The binder covered a largely hydrophobic surface, made of helices and strands, on a glycosyltransferase family 2 protein from Bacteroidota. The sequence used may represent just one domain of that protein.

Target sequence: MATYTLSYILTTYNKLPYLKQVLERLIAARQEDEEIVVADGGSKDGTAEYLQSLYAAGQIQQFISERDKGEAHGFNKCMLMAQGEIIKLITDDDAFYYPAIREAANFMIKILRLML

Starting minibinder, 90 residues: EEDYILFPVDSAKVKDGDLTINYKLITNLNGKETTETYTTTVKDYEKQKGFFSLPPPVELEANGKKVKASFFLKYLGDNTFKVKLELISQ

Computed backbone of the complex, before any changes:
Amino acid sequence: MATYTLSYILTTYNKLPYLKQVLERLIAARQEDEEIVVADGGSKDGTAEYLQSLYAAGQIQQFISERDKGEAHGFNKCMLMAQGEIIKLITDDDAFYYPAIREAANFMIKILRLML
Amino acid sequence: EEDYILFPVDSAKVKDGDLTINYKLITNLNGKETTETYTTTVKDYEKQKGFFSLPPPVELEANGKKVKASFFLKYLGDNTFKVKLELISQ
């Protein structure tokens, strides 16, 4: 059983350079109790090989590469795969400040009762 | 210790392939409790798989911090759900 409370989820398709930028920042910020889950929509630009190398190195915790029907499909796959109760979608078009995300996740865990 | 959020599901019924959920959002912040009651229908639930969202998003503010989240549920039968919360920025 995984012990993750917060899962970062990402979807990607044929955006390897942007994916590398986002994942390098996220991996550098990740704490041992946080999970990174990536759904690749069947990219043809080396994304699957990149994700496999990160997975083998323990830098991301789960990924899937398979043709899908767009970002909503990828989001749903990540939701099913993720082991954390708190989910944060990470996109390549926004900047993220991970200490604040972590603080918000911890706040929600403390005040959320009985839904699970 | 006094602050909490509860998301009780009062009932979940599948009829004609649709899932109708009656639920409440109960928040207690700084000793002030509020309760809101909702009904949501997920159309064609039996043909769908995975998580579905329950509107509305929850927005809370305590000591200058804003936290906004959406609830996502997967129905397991017998009024039982797997729940995830997606953190969303303001």
């Amino acid at each position: 059983m995984a012990t993750y409370t917060l899962s970062y989820i990402l979807t990607t398709y044929n955006k390897l350079p942007y994916l590398k930028q986002v994942l390098e920042r996220l991996i550098a910020a990740r704490q041992e109790d946080e999970e990174i889950v990536v759904a690749d929509g069947g990219s043809k630009d080396g994304t699957a090989e990149y994700l496999q190398s990160l997975y083998a190195a323990g830098q991301i915790q789960q990924f899937i590469s398979e043709r899908d029907k767009g970002e909503a499909h990828g989001f749903n796959k990540c939701m099913l795969m993720a082991q954390g109760e708190i989910i944060k979608l990470i996109t390549d078009d926004d900047a993220f400040y991970y200490p604040a995300i972590r603080e918000a996740a911890n706040f929600m865990i403390k005040i959320l009762r009985l839904m699970l | 210790e006094e602050d909490y959020i509860l998301f009780p599901v009062d009932s979940a019924k599948v009829k004609d392939g649709d899932l109708t959920i009656n639920y409440k959002l109960i928040t207690n912040l700084n000793g002030k409790e509020t309760t809101e009651t909702y009904t949501t229908t997920v159309k064609d639930y039996e043909k769908q798989k995975g998580f579905f969202s329950l509107p509305p998003p929850v927005e809370l503010e305590a000591n200058g911090k804003k936290v906004k989240a959406s609830f996502f549920l997967k129905y397991l039968g017998d009024n039982t759900f797997k729940v995830k919360l997606e953190l969303i920025s303001q």

On the target, one helical patch presented F75, M79 and L80, and another presented E103, A104, F107 and M108. Strands around I87 and R113 offered backbone groups for hydrogen bonding. All structures and effects on binding described here were computed, not measured. Each mutant was compared with the parent, meaning the best design up to that point.

## Mutant 1: K84Q

With K84Q, in binder strand 6, the modelled interface deteriorated sharply. The lysine had rested against target M79 and I87 and hydrogen-bonded to the backbone of target A82. The mutant could not be placed reliably on the target. Lysine probably suited this site because its long hydrocarbon stem could cover hydrophobic groups while its amine reached a backbone carbonyl, a combination that the shorter, neutral glutamine would struggle to match.

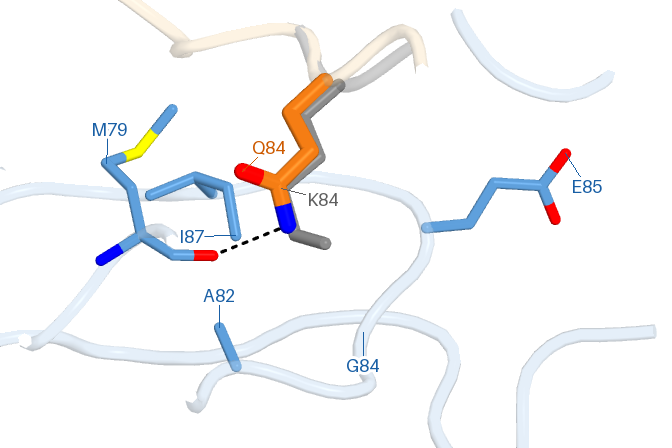
K84Q beside target M79, A82 and I87, with the old side chain in gray, the new one in orange and target residues in blue. These views use one predicted model apiece and draw its polar contacts as dashes; the text goes by what most predictions agree on, which may be fewer bonds.

## Mutant 2: E86Q

E86Q, also in strand 6, left the modelled interface essentially unchanged, and the parent was kept. Glutamate and glutamine each lay against target F75. They are nearly the same size, so this contact seemed not to need the negative charge.

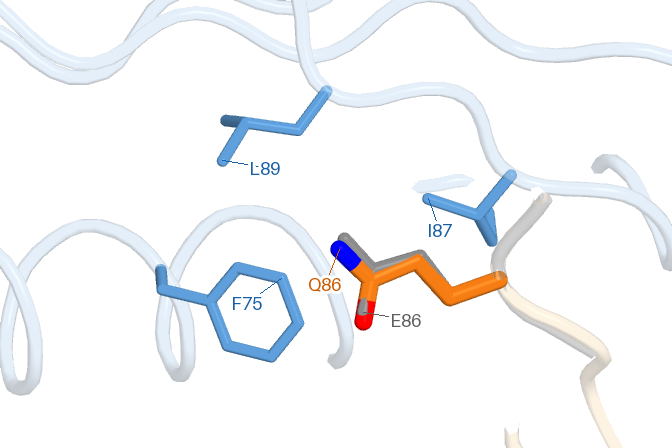
E86Q with target F75, I87 and L89.

## Mutant 3: A69K

The strand 5 change A69K made the modelled interface deteriorate severely. Alanine had only grazed target M108, and with lysine no dependable arrangement of the complex emerged. A light contact need not mean spare room: a long, charged side chain may have been impossible to accommodate against this hydrophobic surface.

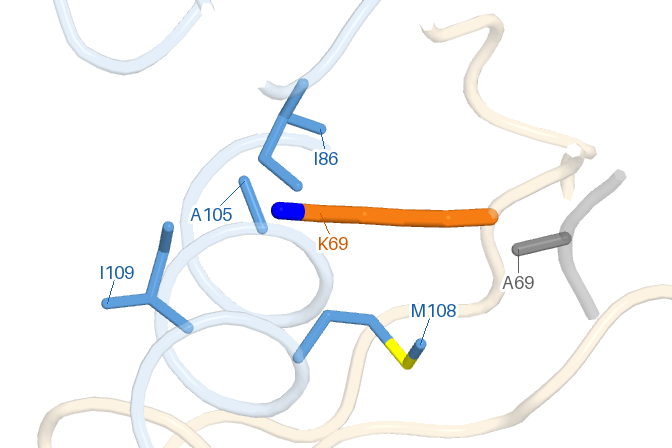
A69K, overlaid on the parent's pose, near target I86, A105, M108 and I109.

## Mutant 4: F72Q

After F72Q, in strand 5, the modelled interface was about as good as before, and the change was not adopted. Glutamine retained the phenylalanine's contacts with target F75 and M79. Elsewhere, binder F51 gained a backbone hydrogen bond to target N76, and binder L60 met target I111. An aromatic ring appeared dispensable here, although those gains may have offset a loss.

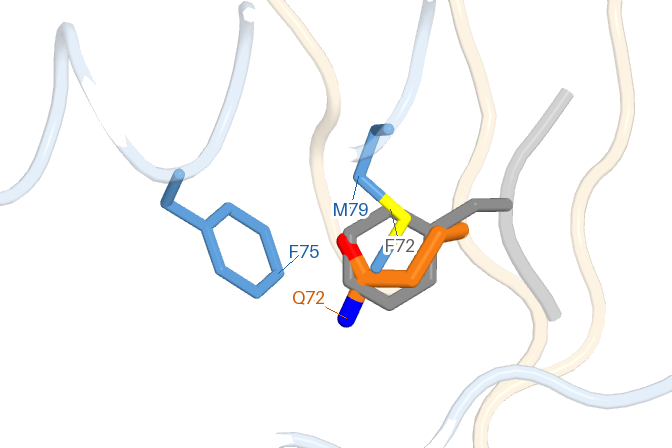
F72Q next to target F75 and M79.

## Mutant 5: P8Q

P8Q, in strand 1, improved the modelled interface greatly. Proline had scarcely reached target M115, whereas glutamine settled against it. The neighbouring binder residue, F7, gained backbone hydrogen bonds with target R113 and M115, as well as contact with L116.

Proline restricts the backbone and lacks an amide hydrogen, so it often interrupts strand pairing. Its removal probably let strand 1 pair further along the target, which may have mattered more than glutamine itself. This mutant became the parent.

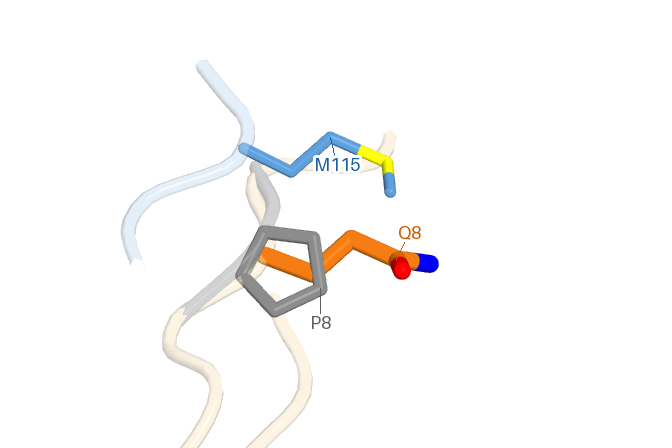
P8Q alongside target M115.

## Mutant 6: L6Y

When L6Y was introduced in strand 1, the modelled interface deteriorated. Leucine had contacted target R113, L114 and M115, but tyrosine no longer reached L114. Binder Y4 also lost target R113, and binder L85 exchanged target I86 for L112. The rigid, hydroxyl-bearing ring may have followed the target strand less closely than leucine did.

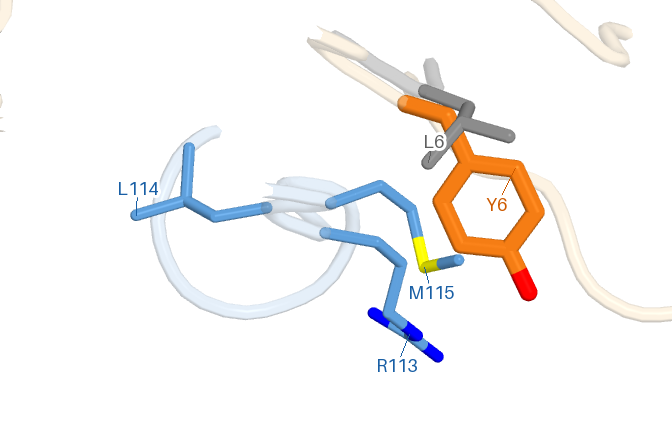
L6Y with target R113, L114 and M115.

## Mutant 7: V9W

V9W, further along strand 1, caused a large deterioration in the modelled interface. Valine had paired with the backbone of target M115 and leaned on L116, while tryptophan made no consistent contact. Binder F7, F81 and V83 also lost target L116, although binder L85 gained target L112. The bulky indole likely disrupted the hydrophobic cluster around target L116.

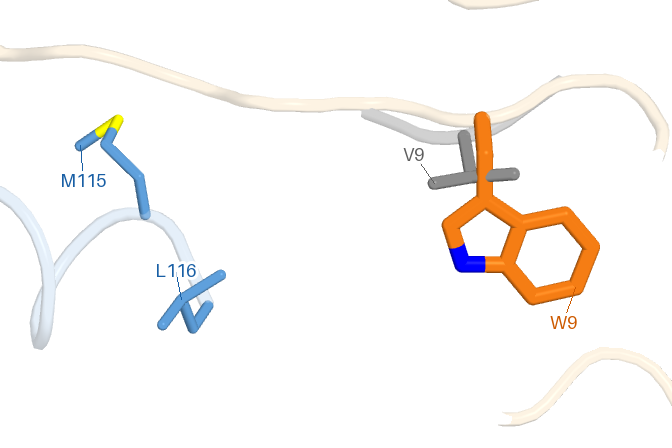
V9W near target M115 and L116.

## Mutant 8: I5L

With I5L, in strand 1, the modelled interface improved. In the parent, isoleucine had formed backbone hydrogen bonds with target I111 and R113 and rested on I111. Leucine preserved these interactions and also reached target L112. Meanwhile, binder K84 gained contact with target E85, and binder Y4 lost target R113. Moving the side-chain branch one carbon outward may have given a better fit to this hydrophobic patch. I5L joined P8Q in the parent.

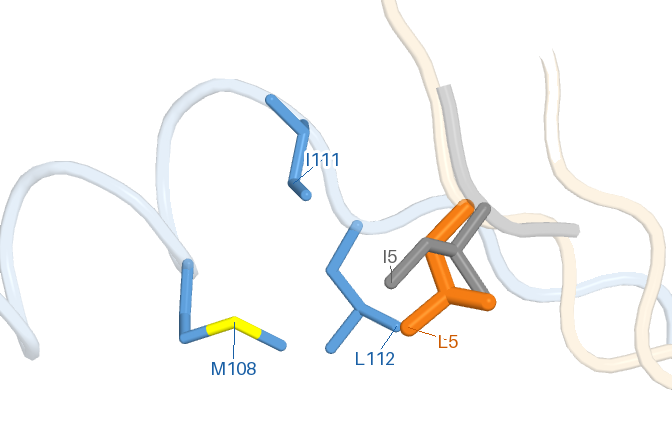
I5L among target M108, I111 and L112.

## Mutant 9: L5M

L5M, at the same position, made no appreciable difference to the modelled interface, so leucine stayed. Methionine maintained the backbone pairing and the contact with target I111, but not that with L112. Since this loss carried no evident cost, contact with target L112 alone was unlikely to explain leucine's advantage over isoleucine.

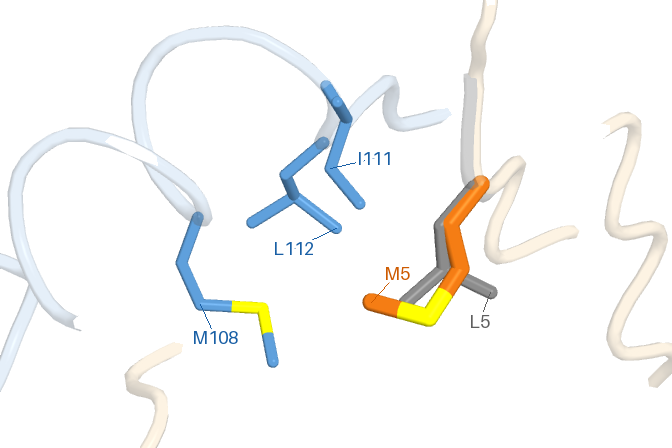
L5M beside target M108, I111 and L112.

## Mutant 10: F7W

Following F7W, in strand 1, the modelled interface deteriorated greatly. Like phenylalanine, tryptophan paired with the backbone of target R113 and M115 and touched L114 and L116, so the local contacts did not explain the result.

Further away, binder L5 lost its packing against target I111, and binder K84 lost a hydrogen bond to the target M79 backbone. New contacts linked binder L6, K84 and S89 to target M115, G84 and K88, respectively. The larger ring may have shifted the binder into a poorer overall fit.

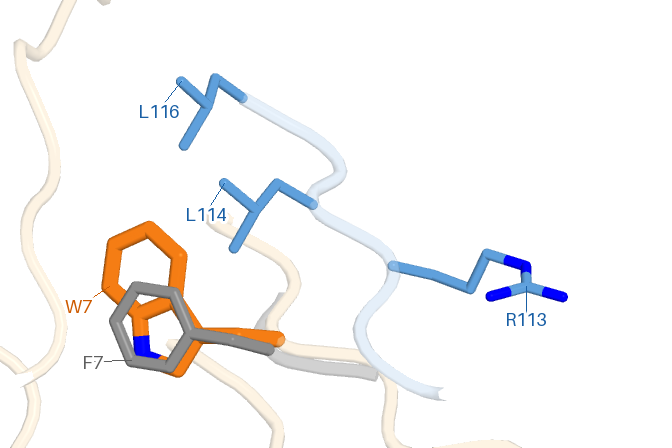
F7W with target R113, L114 and L116.

## Mutant 11: E2W

E2W altered a loop near the binder's N terminus, and the modelled interface deteriorated. Glutamate had formed a salt bridge with target R113, whereas tryptophan found no lasting partner. Binder K84 also parted from target E85. The likely cost was giving up a charge pair for a hydrophobic group with nothing to cover.

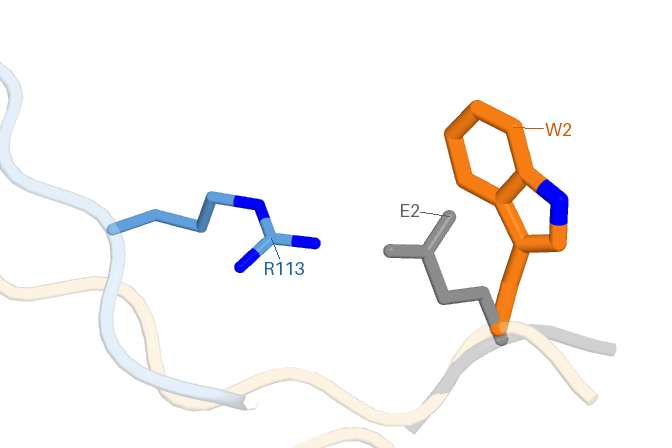
E2W and target R113.

## Mutant 12: L87G

L87G, in strand 6, led to a steep deterioration of the modelled interface. Leucine had nestled among target I86, A104 and A105 while pairing with the backbone of target I87. Glycine only brushed the surface and lost that pairing. Binder A69, F72 and E86 picked up contacts, but binder L5, L6 and Q8 lost some. Glycine probably left a hydrophobic hollow empty and made the strand more flexible.

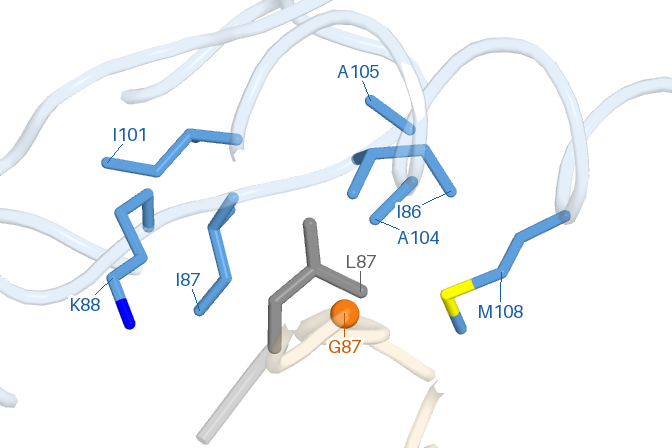
L87G amid target I86, I87, K88, A104, A105 and M108.

## Mutant 13: L5R/F7Y/V9S/F51G

L5R/F7Y/V9S/F51G combined three changes in strand 1 with one in a loop, and the modelled interface deteriorated drastically. In the parent, binder L5 had covered target I111 and L112, binder F7 and V9 had shared target L116, and binder F51 had lain against target M79 and L80. The mutant had no trustworthy placement. Each change added polarity or removed a side chain at a hydrophobic contact, which plausibly explained the loss, but their individual effects could not be separated.

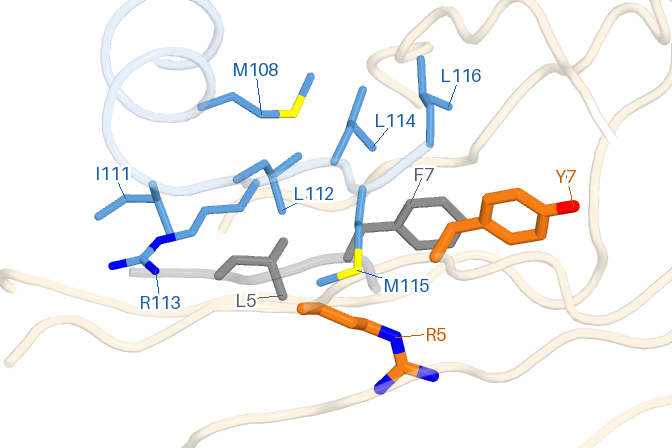
F7Y and L5R with target M108 and I111 through L116.

## Mutant 14: V9I/E33K/L85V/I88L

V9I/E33K/L85V/I88L, spanning strands 1, 3 and 6 and a loop, improved the modelled interface. Binder I9 kept valine's backbone pairing with target M115 and its contact with L116. Binder position 33 had no persistent target contact before or after, and position 88 still only skimmed target K88. Binder V85 remained paired with target E85 and I87 but gave up leucine's contacts with I86 and M108, while binder K84 lost target E85.

These contacts did not account for the gain, and no single change could be credited. All four were carried into the new parent.

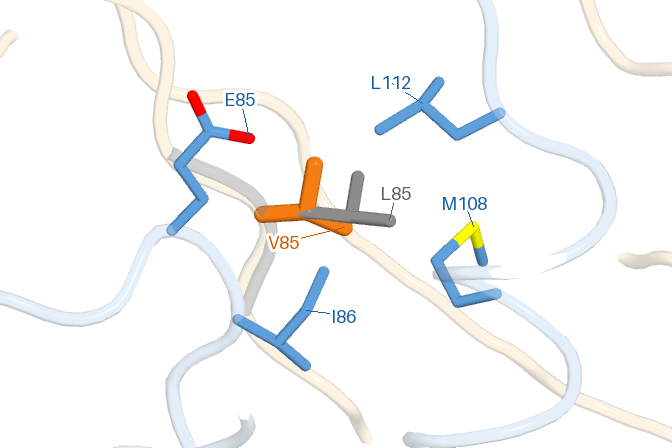
L85V near target E85, I86, M108 and L112.

## Mutant 15: K65I

With K65I, in strand 5, the modelled interface held level, and lysine was retained. A salt bridge to target E103 gave way to packing against E103 and F107. At this boundary between charged and aromatic surface, the two kinds of interaction seemed roughly interchangeable.

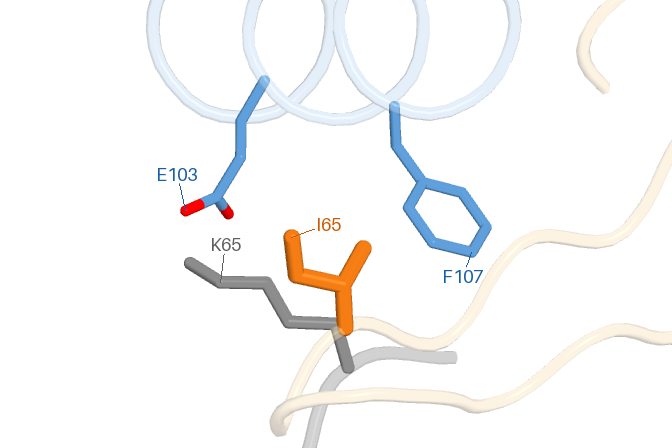
K65I beside target E103 and F107.

## Mutant 16: L29I

The strand 2 change L29I neither improved nor worsened the modelled interface noticeably, and the parent stood. Neither side chain engaged the target consistently, so a swap between similar hydrophobic residues presumably had little to disturb.

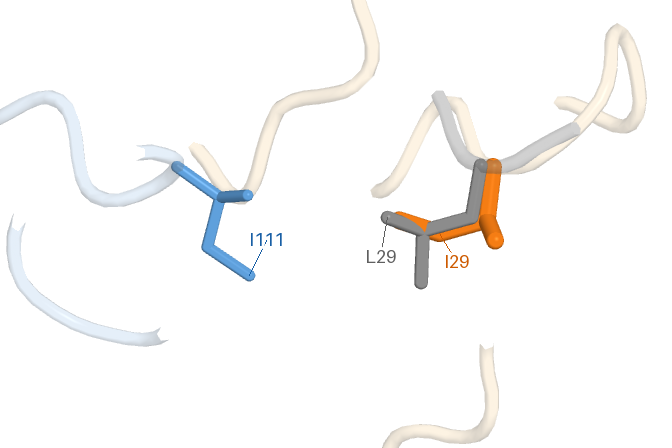
L29I shown with target I111.

## Mutant 17: V85L

V85L restored the original residue in strand 6 and left the modelled interface much the same, so valine remained. Backbone pairing with target E85 and I87 persisted, leucine regained target I86 and M108, and binder K84 again touched target E85. The extra contacts brought no clear benefit. This reversal also suggested that L85V had not been needed for the improvement in mutant 14.

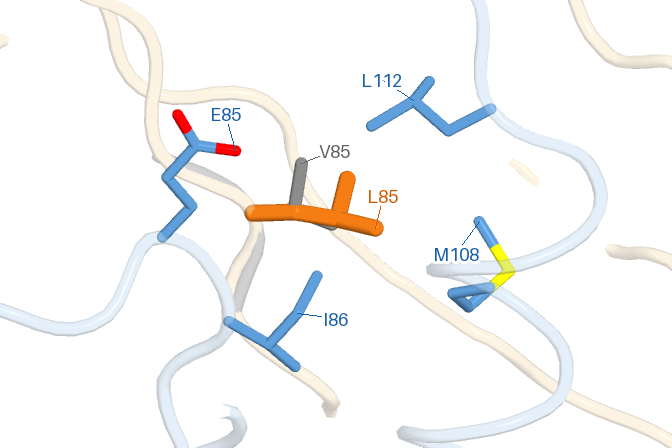
V85L with target E85, I86, M108 and L112.

## What this target wants from a binder

The best design was mutant 14, which carried I5L/P8Q/V9I/E33K/L85V/I88L. Its modelled interface was greatly improved over the starting one and was predicted with confidence.

Final sequence: EEDYLLFQIDSAKVKDGDLTINYKLITNLNGKKTTETYTTTVKDYEKQKGFFSLPPPVELEANGKKVKASFFLKYLGDNTFKVKVELLSQ

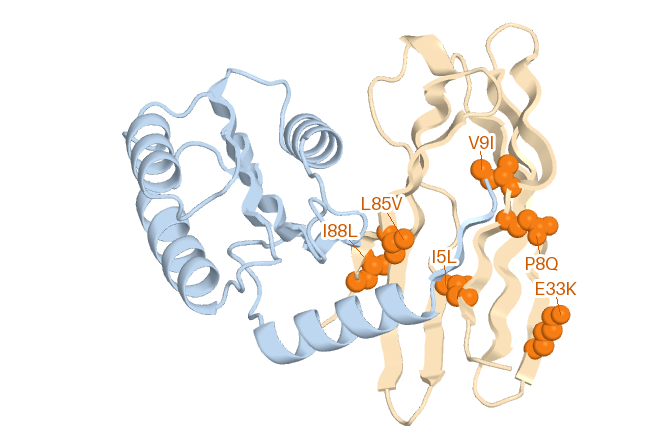
The whole final complex, with the target in pale blue, the binder in pale orange and side chains that differ from the start as orange spheres.

The predictions favored backbone pairing along two target segments: binder L5, F7 and I9 with target I111, R113 and M115, and binder V85 and L87 with target E85 and I87. In binder strand 1, they favored leucine or methionine at position 5, leucine over tyrosine at 6, phenylalanine over tryptophan at 7, glutamine over proline at 8, and valine or isoleucine at 9.

Elsewhere on the binder, they favored lysine at 84 to reach the target backbone, leucine at 87 to fill the space by target I86, A104 and A105, and glutamate at 2 near target R113. Binder F51 covered target M79 and L80, binder L60, A62 and V67 covered target F107, and binder F81 and V83 covered target L116, although none of these hydrophobic residues was changed on its own. Binder positions 65, 72, 85 and 86 tolerated the alternatives tried.

The predictions argued against proline within the binder's pairing strand, larger aromatic rings at 6, 7 and 9, tryptophan at 2, lysine at 69, glutamine at 84, glycine at 87, and stripping hydrophobic character from several contacts at once. Overall, they favored uninterrupted strand pairing supported by hydrophobic side chains sized to fit.